# Side-chain replacements in a minibinder against the DNA polymerase III psi subunit

The target was the DNA polymerase III psi subunit of *Roseivirga pacifica*, or possibly one domain of it.

Target sequence: MTDSSDFLPHFITEPIYVIAGEEQTPAAVETTTPEVASATAEEDSSPQMVEEPQEAITIKPIPTEGQNLKGCVIFVESSEPILDTASKEFLYKVLSSVKRGENDVLVANIADVEADSIEALLAEQNHKQVLCFGSNKFDKLKGETLYSPKQDGHKTYLSCDSLTAIAQDVERKKALWKALQSIFLG

Starting minibinder sequence: NSFSKKEIKKIVKKILEIAIDIYEIIKKIIKELEKEKGKNSKKIKELKRILKIIQSIMDIAFLFLVN

All structures and effects described here were computed, and none was confirmed by experiment.

## K9W+F62W

Lys9, in the binder's first helix, lay near the like-charged target Lys93. Phe62, in the second helix, rested against target Val94, Ser97, Lys173 and Trp177. K9W+F62W was predicted to strengthen binding, and the variant became the incumbent.

Trp62 kept the same neighbors and formed a hydrogen bond to target Ser97, while Trp9 only grazed target Lys93 and Ser96. Binder Asn67 lost its hydrogen bond to target Lys173. An indole offers both a broad face and a hydrogen-bond donor, which may suit this partly polar site, although relief of repulsion at position 9 could also have contributed.

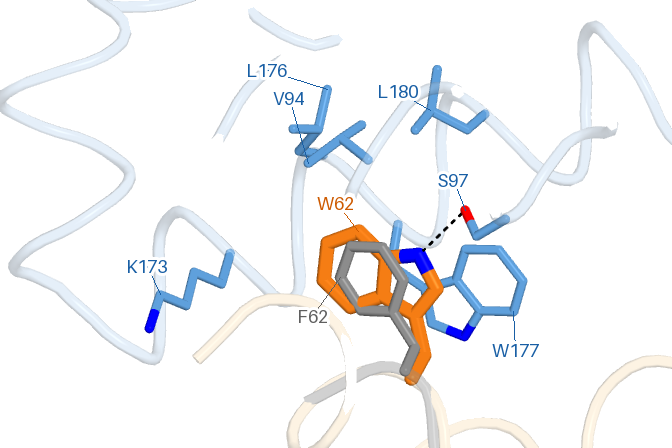
F62W is shown with the old side chain in gray, the new one in orange, and target residues including Val94, Ser97, Lys173 and Trp177 in blue. The close-ups each come from a single predicted structure, whose polar contacts are dashed; only those that persist from model to model count as bonds in the text.

## I20A+Q55K

Ile20, in the first helix, lay against target Leu185, and Gln55, in the second, hydrogen-bonded to target Gln181. All told, this variant was predicted to bind more weakly than the incumbent.

Ala20 had no persistent contact, and Lys55 merely brushed target Gln181. Alanine was probably too short to reach the leucine, but the cost could not be separated from that of the lost hydrogen bond.

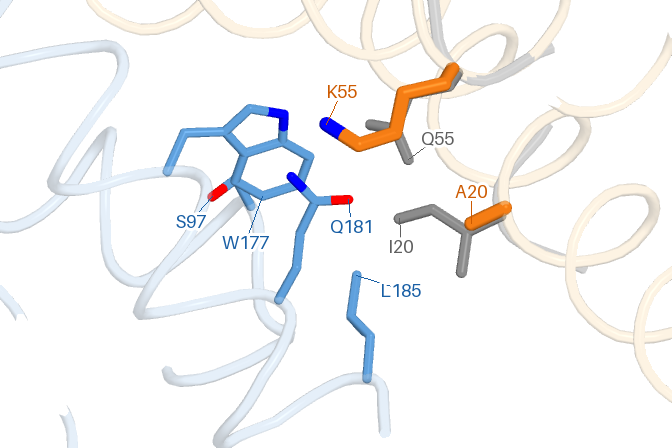
Q55K and I20A are shown with target Ser97, Trp177, Gln181 and Leu185.

## L63Y+V66Y

In the second helix, Leu63 contacted target Lys173 and Lys174, and Val66 sat against target Phe90, Lys93 and Val94. Judged against the incumbent, the variant's modelled hold was far looser.

Tyr63 lay against target Lys174 and Trp177. Tyr66 hydrogen-bonded to the backbone of target Lys93 but lost Phe90 and Val94. Salt bridges appeared elsewhere, to target Lys99 and Lys178, without rescuing the variant. The two large rings may have unseated the helix from its hydrophobic patch.

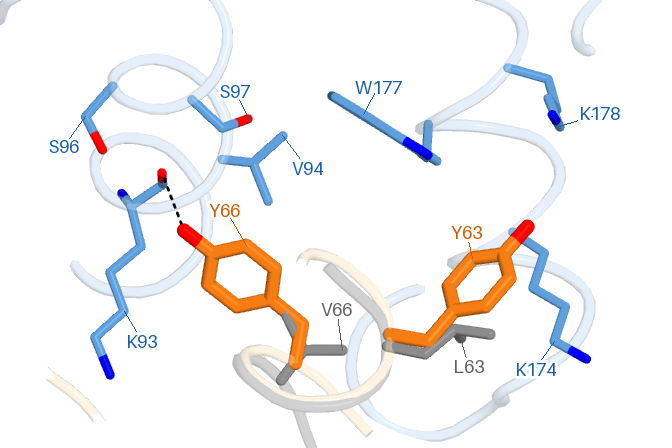
V66Y and L63Y are shown near target Lys93, Val94, Lys174 and Trp177, with the old binder superposed on the new pose.

## K13V+W62S

Lys13, in the first helix, touched and hydrogen-bonded to target Ser96, while Trp62 spanned target Val94, Ser97, Lys173 and Trp177. The pair greatly weakened predicted binding.

The variant could not be placed reliably on the target, so no new contacts could be assigned. Removing the large, central indole was a plausible cause, although valine also lacked the hydrogen-bonding group of Lys13.

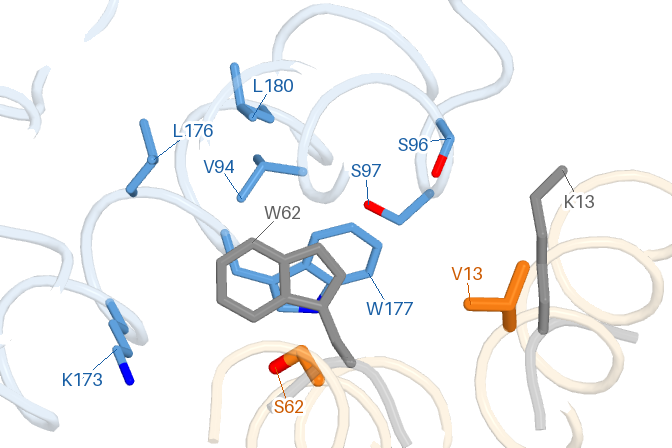
W62S and K13V are shown with target residues including Val94, Ser96, Ser97 and Trp177.

## E17D+D59E

Glu17, in the first helix, had no regular target partner, and Asp59, in the second, hydrogen-bonded to target Trp177. Overall, the variant was expected to bind more strongly, and it became the incumbent.

Asp17 likewise had no partner. Glu59 exchanged the hydrogen bond for packing against target Lys174 and Trp177. In the first helix, Leu16 gained contact with target Ser97, Tyr23 with target Leu185, and Asp21 formed a salt bridge with target Lys99. The extra methylene of glutamate may have improved the fit while keeping a negative charge near the lysine, though neither replacement was tested alone.

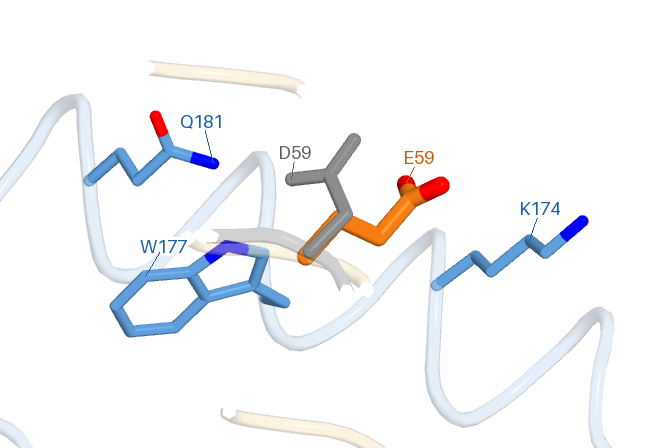
D59E is shown with target Lys174, Trp177 and Gln181.

## L16F+L65A

Leu16, in the first helix, lay against target Ser97 and Trp177, whereas Leu65, in the second, only skimmed target Lys93. Relative to the incumbent, the computed hold was much looser.

Phe16 made no lasting contact, and Ala65 remained marginal. Binder Tyr23 lost target Leu185, and binder Val66 lost target Lys173. The rigid ring may not have fitted the leucine's space, and alanine may have removed support for the neighboring Val66.

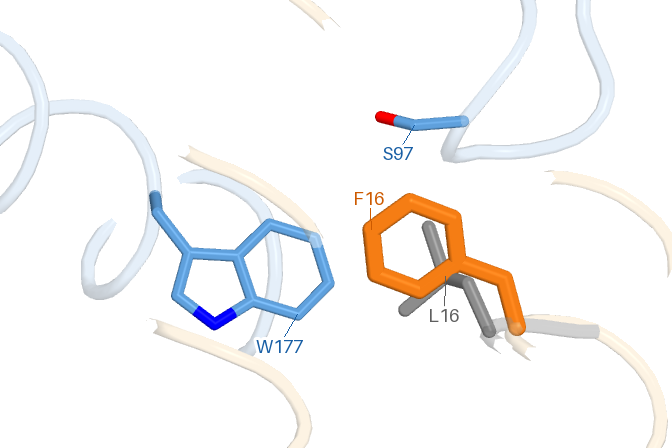
L16F is shown with target Ser97 and Trp177.

## I18R+V66F

Ile18, in the first helix, did not consistently touch the target. Val66 contacted target Phe90, Lys93, Val94 and Lys173. These replacements were predicted to weaken binding.

Arg18 found no partner. Phe66 retained the first three neighbors and made a backbone hydrogen bond to target Lys173. However, binder Leu16 lost target Ser97 and Trp177, and binder Glu59 lost target Lys174, suggesting that the ring was accommodated at the expense of packing elsewhere.

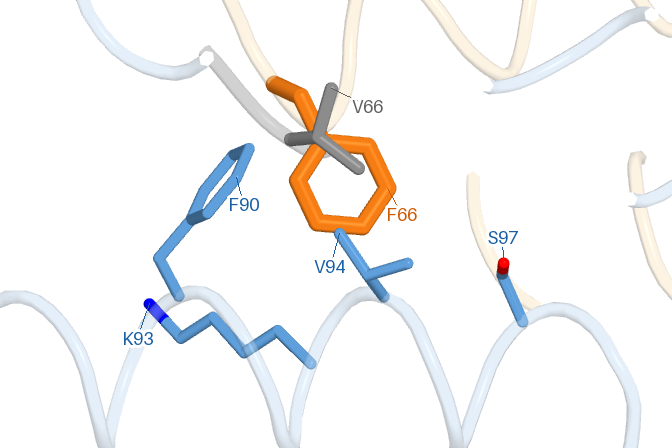
V66F is shown with target Phe90, Lys93, Val94 and Ser97, with the old binder superposed on the new pose.

## E59D+V66F

Glu59 lay along target Lys174 and Trp177, and Val66 occupied the patch around target Phe90 and Val94. Taken together, the replacements gave a variant predicted to bind more weakly.

Asp59 restored the hydrogen bond to target Trp177 but gave up the packing. Phe66 additionally reached target Ser97, while binder Leu16, Trp62 and Leu63 lost target Ser97, Leu176 and Lys173, respectively. This again suggested crowding by the ring, possibly compounded by the shorter acid.

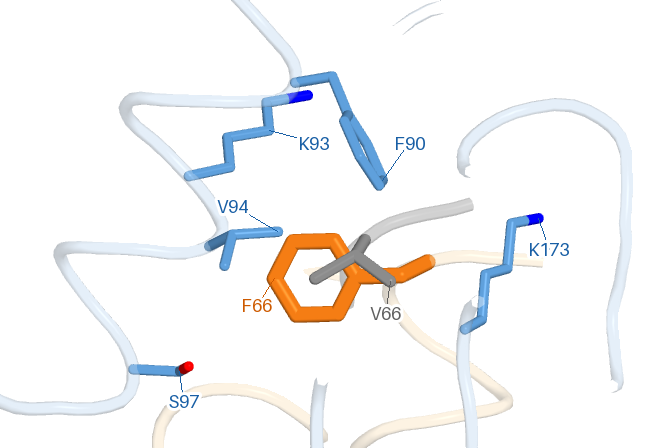
V66F is shown with target Phe90, Lys93, Val94, Ser97 and Lys173.

## I8R+E24M

In the first helix, Ile8 had no stable target contact, and Glu24 grazed the target's terminal Phe184, Leu185 and Gly186. The modelled hold was neither appreciably firmer nor looser, and the incumbent was retained.

Arg8 stayed unengaged, and Met24 settled against target Leu185. This added hydrophobic contact was perhaps too peripheral to matter.

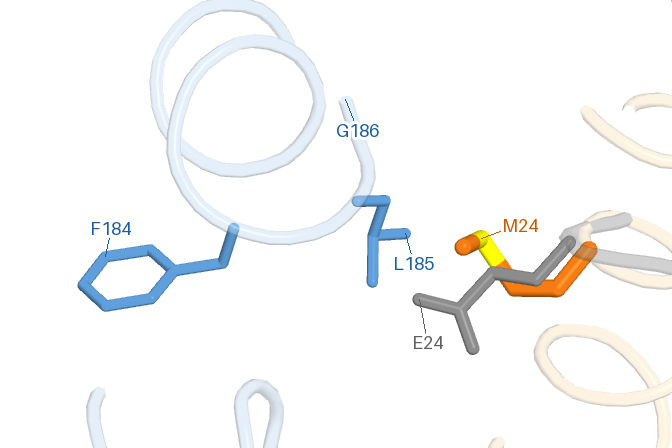
E24M is shown with target Phe184, Leu185 and Gly186.

## Y23L+L65M

Tyr23 rested on target Leu185, and Leu65 lightly touched target Lys93. Y23L+L65M weakened predicted binding.

Leu23 no longer engaged the target, and Met65 made only glancing contact with target Lys93, Ser96 and Ser97. Leucine probably lacked the tyrosine's reach, and methionine appeared to offer little in return.

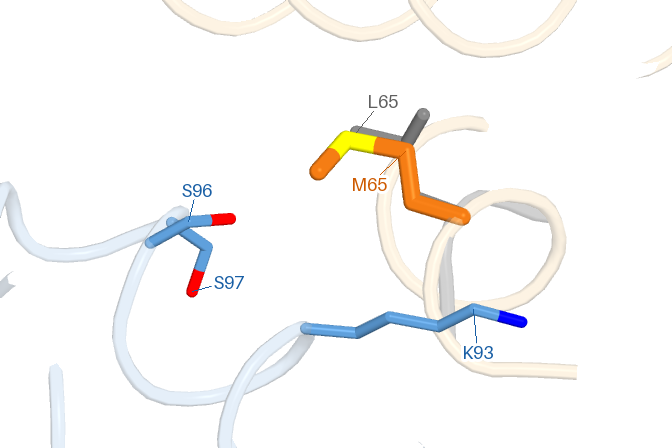
L65M is shown with target Lys93, Ser96 and Ser97.

## E24P+V66Q

Glu24 skimmed the target's C-terminus, while Val66 sat among target Phe90, Lys93, Val94 and Lys173. On balance, the variant was computed to bind more weakly.

Pro24 grazed target Leu185. Gln66 kept only target Lys173, through packing and a backbone hydrogen bond. Binder Ile20 and Met58 gained contacts, but binder Lys13 and Leu16 lost packing against target Ser96 and Ser97. A polar amide probably suited the hydrophobic patch poorly, and proline may have distorted the first helix.

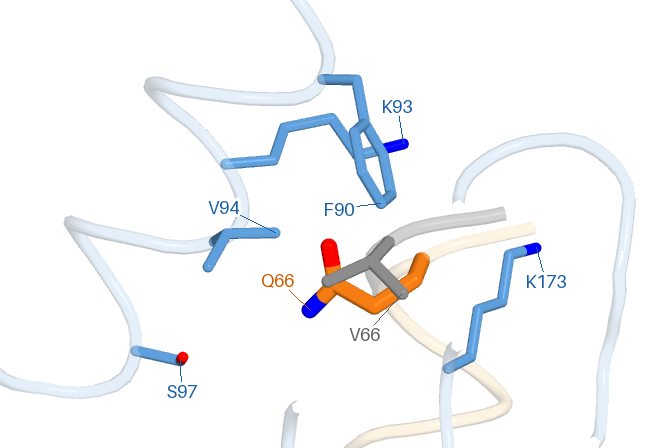
V66Q is shown with target Phe90, Lys93, Val94, Ser97 and Lys173.

## L16I+E59D

Leu16 bridged target Ser97 and Trp177, and Glu59 bridged target Lys174 and Trp177. Against the incumbent, the variant's predicted hold was looser.

Ile16 retained only target Ser97, and Asp59 again traded packing for the hydrogen bond. Binder Leu65 gained target Ser97, while binder Tyr23 lost target Leu185. Both new side chains apparently covered target Trp177 less well, one being branched nearer the backbone and the other shorter.

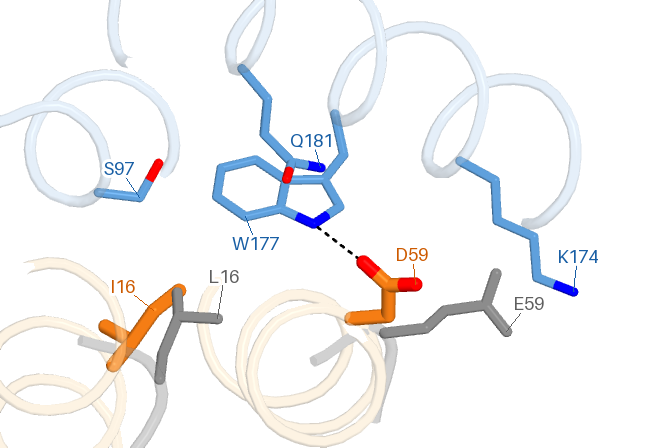
E59D and L16I are shown with target Ser97, Lys174, Trp177 and Gln181.

## L16M+E59R

Leu16 and Glu59 both flanked target Trp177, also touching target Ser97 and Lys174, respectively. Replacing them was predicted to weaken binding markedly.

Met16 and Arg59 each kept the tryptophan but lost the other partner. Arginine placed a positive charge near target Lys174, making repulsion a likely contributor, and flexible methionine may have fitted less snugly than leucine.

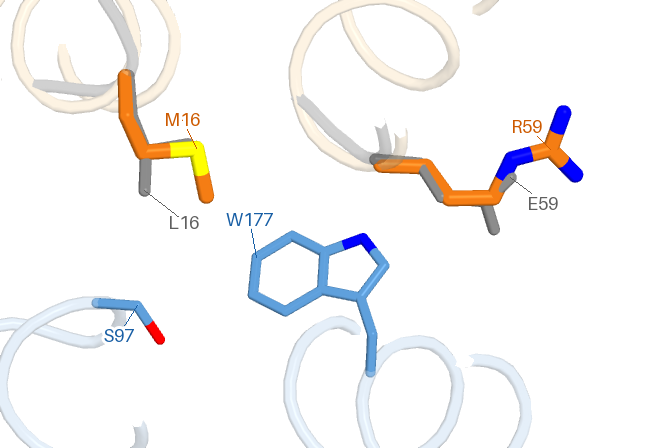
E59R and L16M are shown with target Ser97 and Trp177, with the old binder superposed on the new pose.

## I18T+K31R

Neither Ile18 nor Lys31, both in the first helix, had a persistent target contact. All told, the variant was expected to bind about as well as the incumbent, and it was not adopted.

Thr18 remained unengaged. Arg31 hydrogen-bonded to the backbone of target Gly186, while binder Lys13 lost its packing against target Ser96. A bond to a probably mobile chain end may have been worth little.

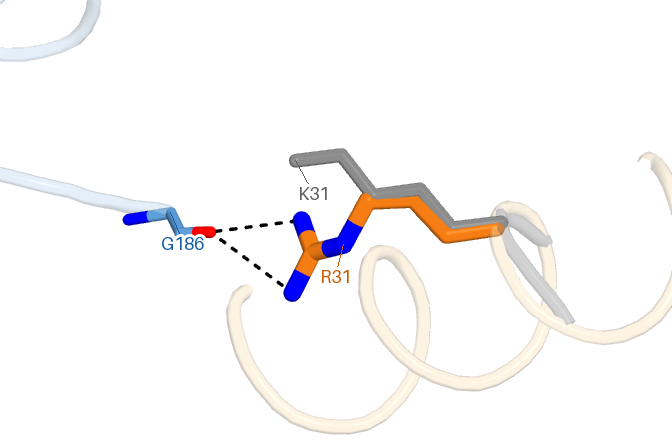
K31R is shown with target Gly186, with the old binder superposed on the new pose.

## M58F+L65A

In the second helix, Met58 lay against target Trp177, and Leu65 brushed target Lys93. Compared with the incumbent, the modelled hold was far looser.

Phe58 kept the tryptophan contact and Ala65 stayed marginal, but binder Leu16 lost target Trp177, and binder Val66 lost target Lys173. The ring may have crowded out Leu16. Both L65A variants fared very poorly, hinting at a supporting role for Leu65 that its slight target contact did not explain.

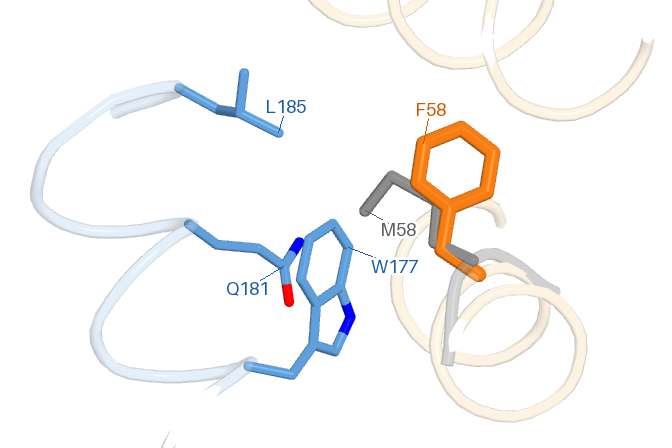
M58F is shown with target Trp177, Gln181 and Leu185.

## D21E+N67D

Asp21 formed a salt bridge with target Lys99, and Asn67, in the binder's terminal loop, made a backbone hydrogen bond to target Lys93. The pair left predicted binding essentially unchanged and was not carried forward.

Glu21 lost the bridge, whereas Asp67 kept the hydrogen bond and formed a bridge to target Lys173. Binder Lys13 and Leu16 also lost packing against target Ser96 and Ser97. The gain and losses may have cancelled.

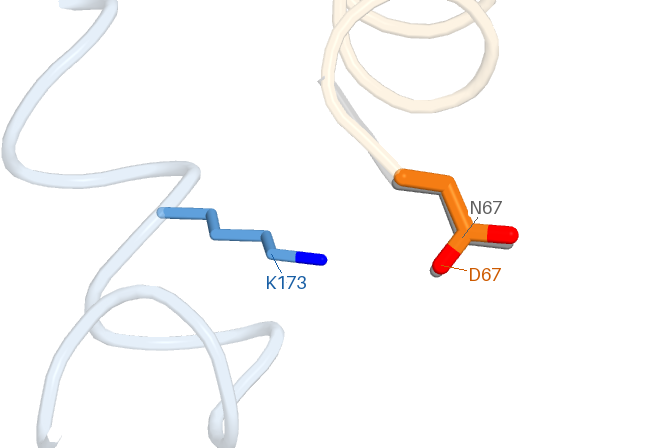
N67D is shown with target Lys173.

## Y23T+L65Y

Tyr23 covered target Leu185, and Leu65 made slight contact with target Lys93. Overall, this variant was predicted to bind more weakly.

Thr23 lost its target contact. Tyr65 lay against target Lys93 and Ser97 and hydrogen-bonded to Ser96. Binder Leu63 gained target Val170, but binder Trp62 lost target Leu176, and binder Val66 lost target Lys173. The new contacts apparently failed to offset the loss at position 23 and the disturbed central packing.

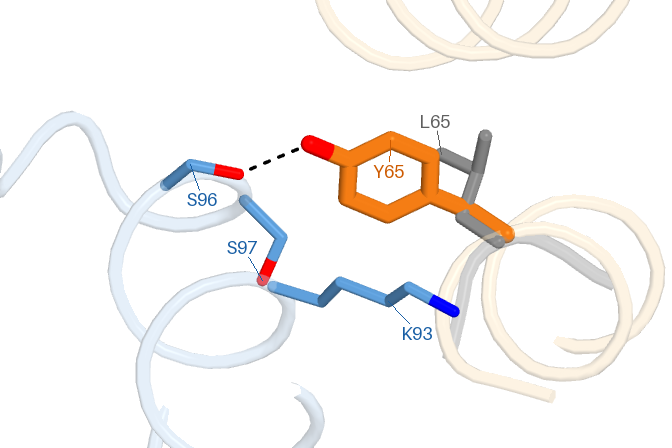
L65Y is shown with target Lys93, Ser96 and Ser97.

## D21Y+E59R

Asp21 paired with target Lys99, and Glu59 lay against target Lys174 and Trp177. Judged against the incumbent, the computed hold was much looser.

Tyr21 found no partner, and Arg59 kept only target Trp177. Binder Lys13 lost packing against target Ser96, and binder Asn67 lost its hydrogen bond to target Lys93. Removing two acids and adding a base probably suited this lysine-rich surface poorly, consistent with the earlier E59R variant.

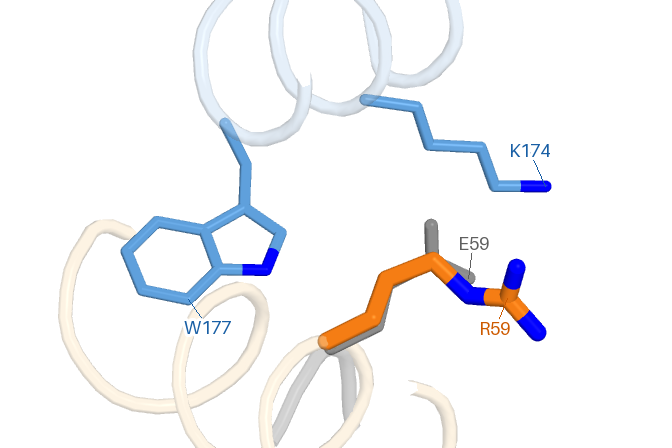
E59R is shown with target Lys174 and Trp177.

## Final design and the target's preferences

The best design carried K9W+E17D+D59E+F62W. It was predicted to bind far more strongly than the starting design, with a confidently modelled interface.

Final sequence: NSFSKKEIWKIVKKILDIAIDIYEIIKKIIKELEKEKGKNSKKIKELKRILKIIQSIMEIAWLFLVN

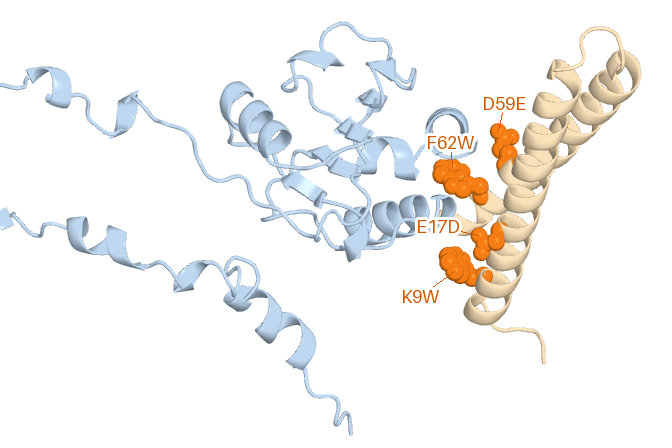
The final complex is shown with the target in pale blue, the binder in pale orange, and side chains that differ from the start as orange spheres.

Because replacements were made in pairs, preferences at single positions remained inferences. The predictions favored close packing around target Trp177 by binder Leu16, Met58, Glu59 and Trp62. Position 62 suited a large aromatic residue able to hydrogen-bond to target Ser97, position 59 an acid long enough to lie along target Lys174, and position 66 a compact hydrophobic residue against target Phe90 and Val94. Around this center, they favored retaining binder Ile20 and Tyr23 against target Leu185, Leu63 along target Lys173 and Lys174, and Asp21 near target Lys99, as well as the possibly supporting Leu65.

The predictions disfavored arginine at position 59, aromatic or polar residues at 66, departures from leucine at 16, and shorter side chains at 20, 23, 62 and 65. New peripheral contacts from positions 24, 31 and 67 brought no net predicted gain, and added hydrogen bonds or salt bridges did not compensate for disturbed central packing.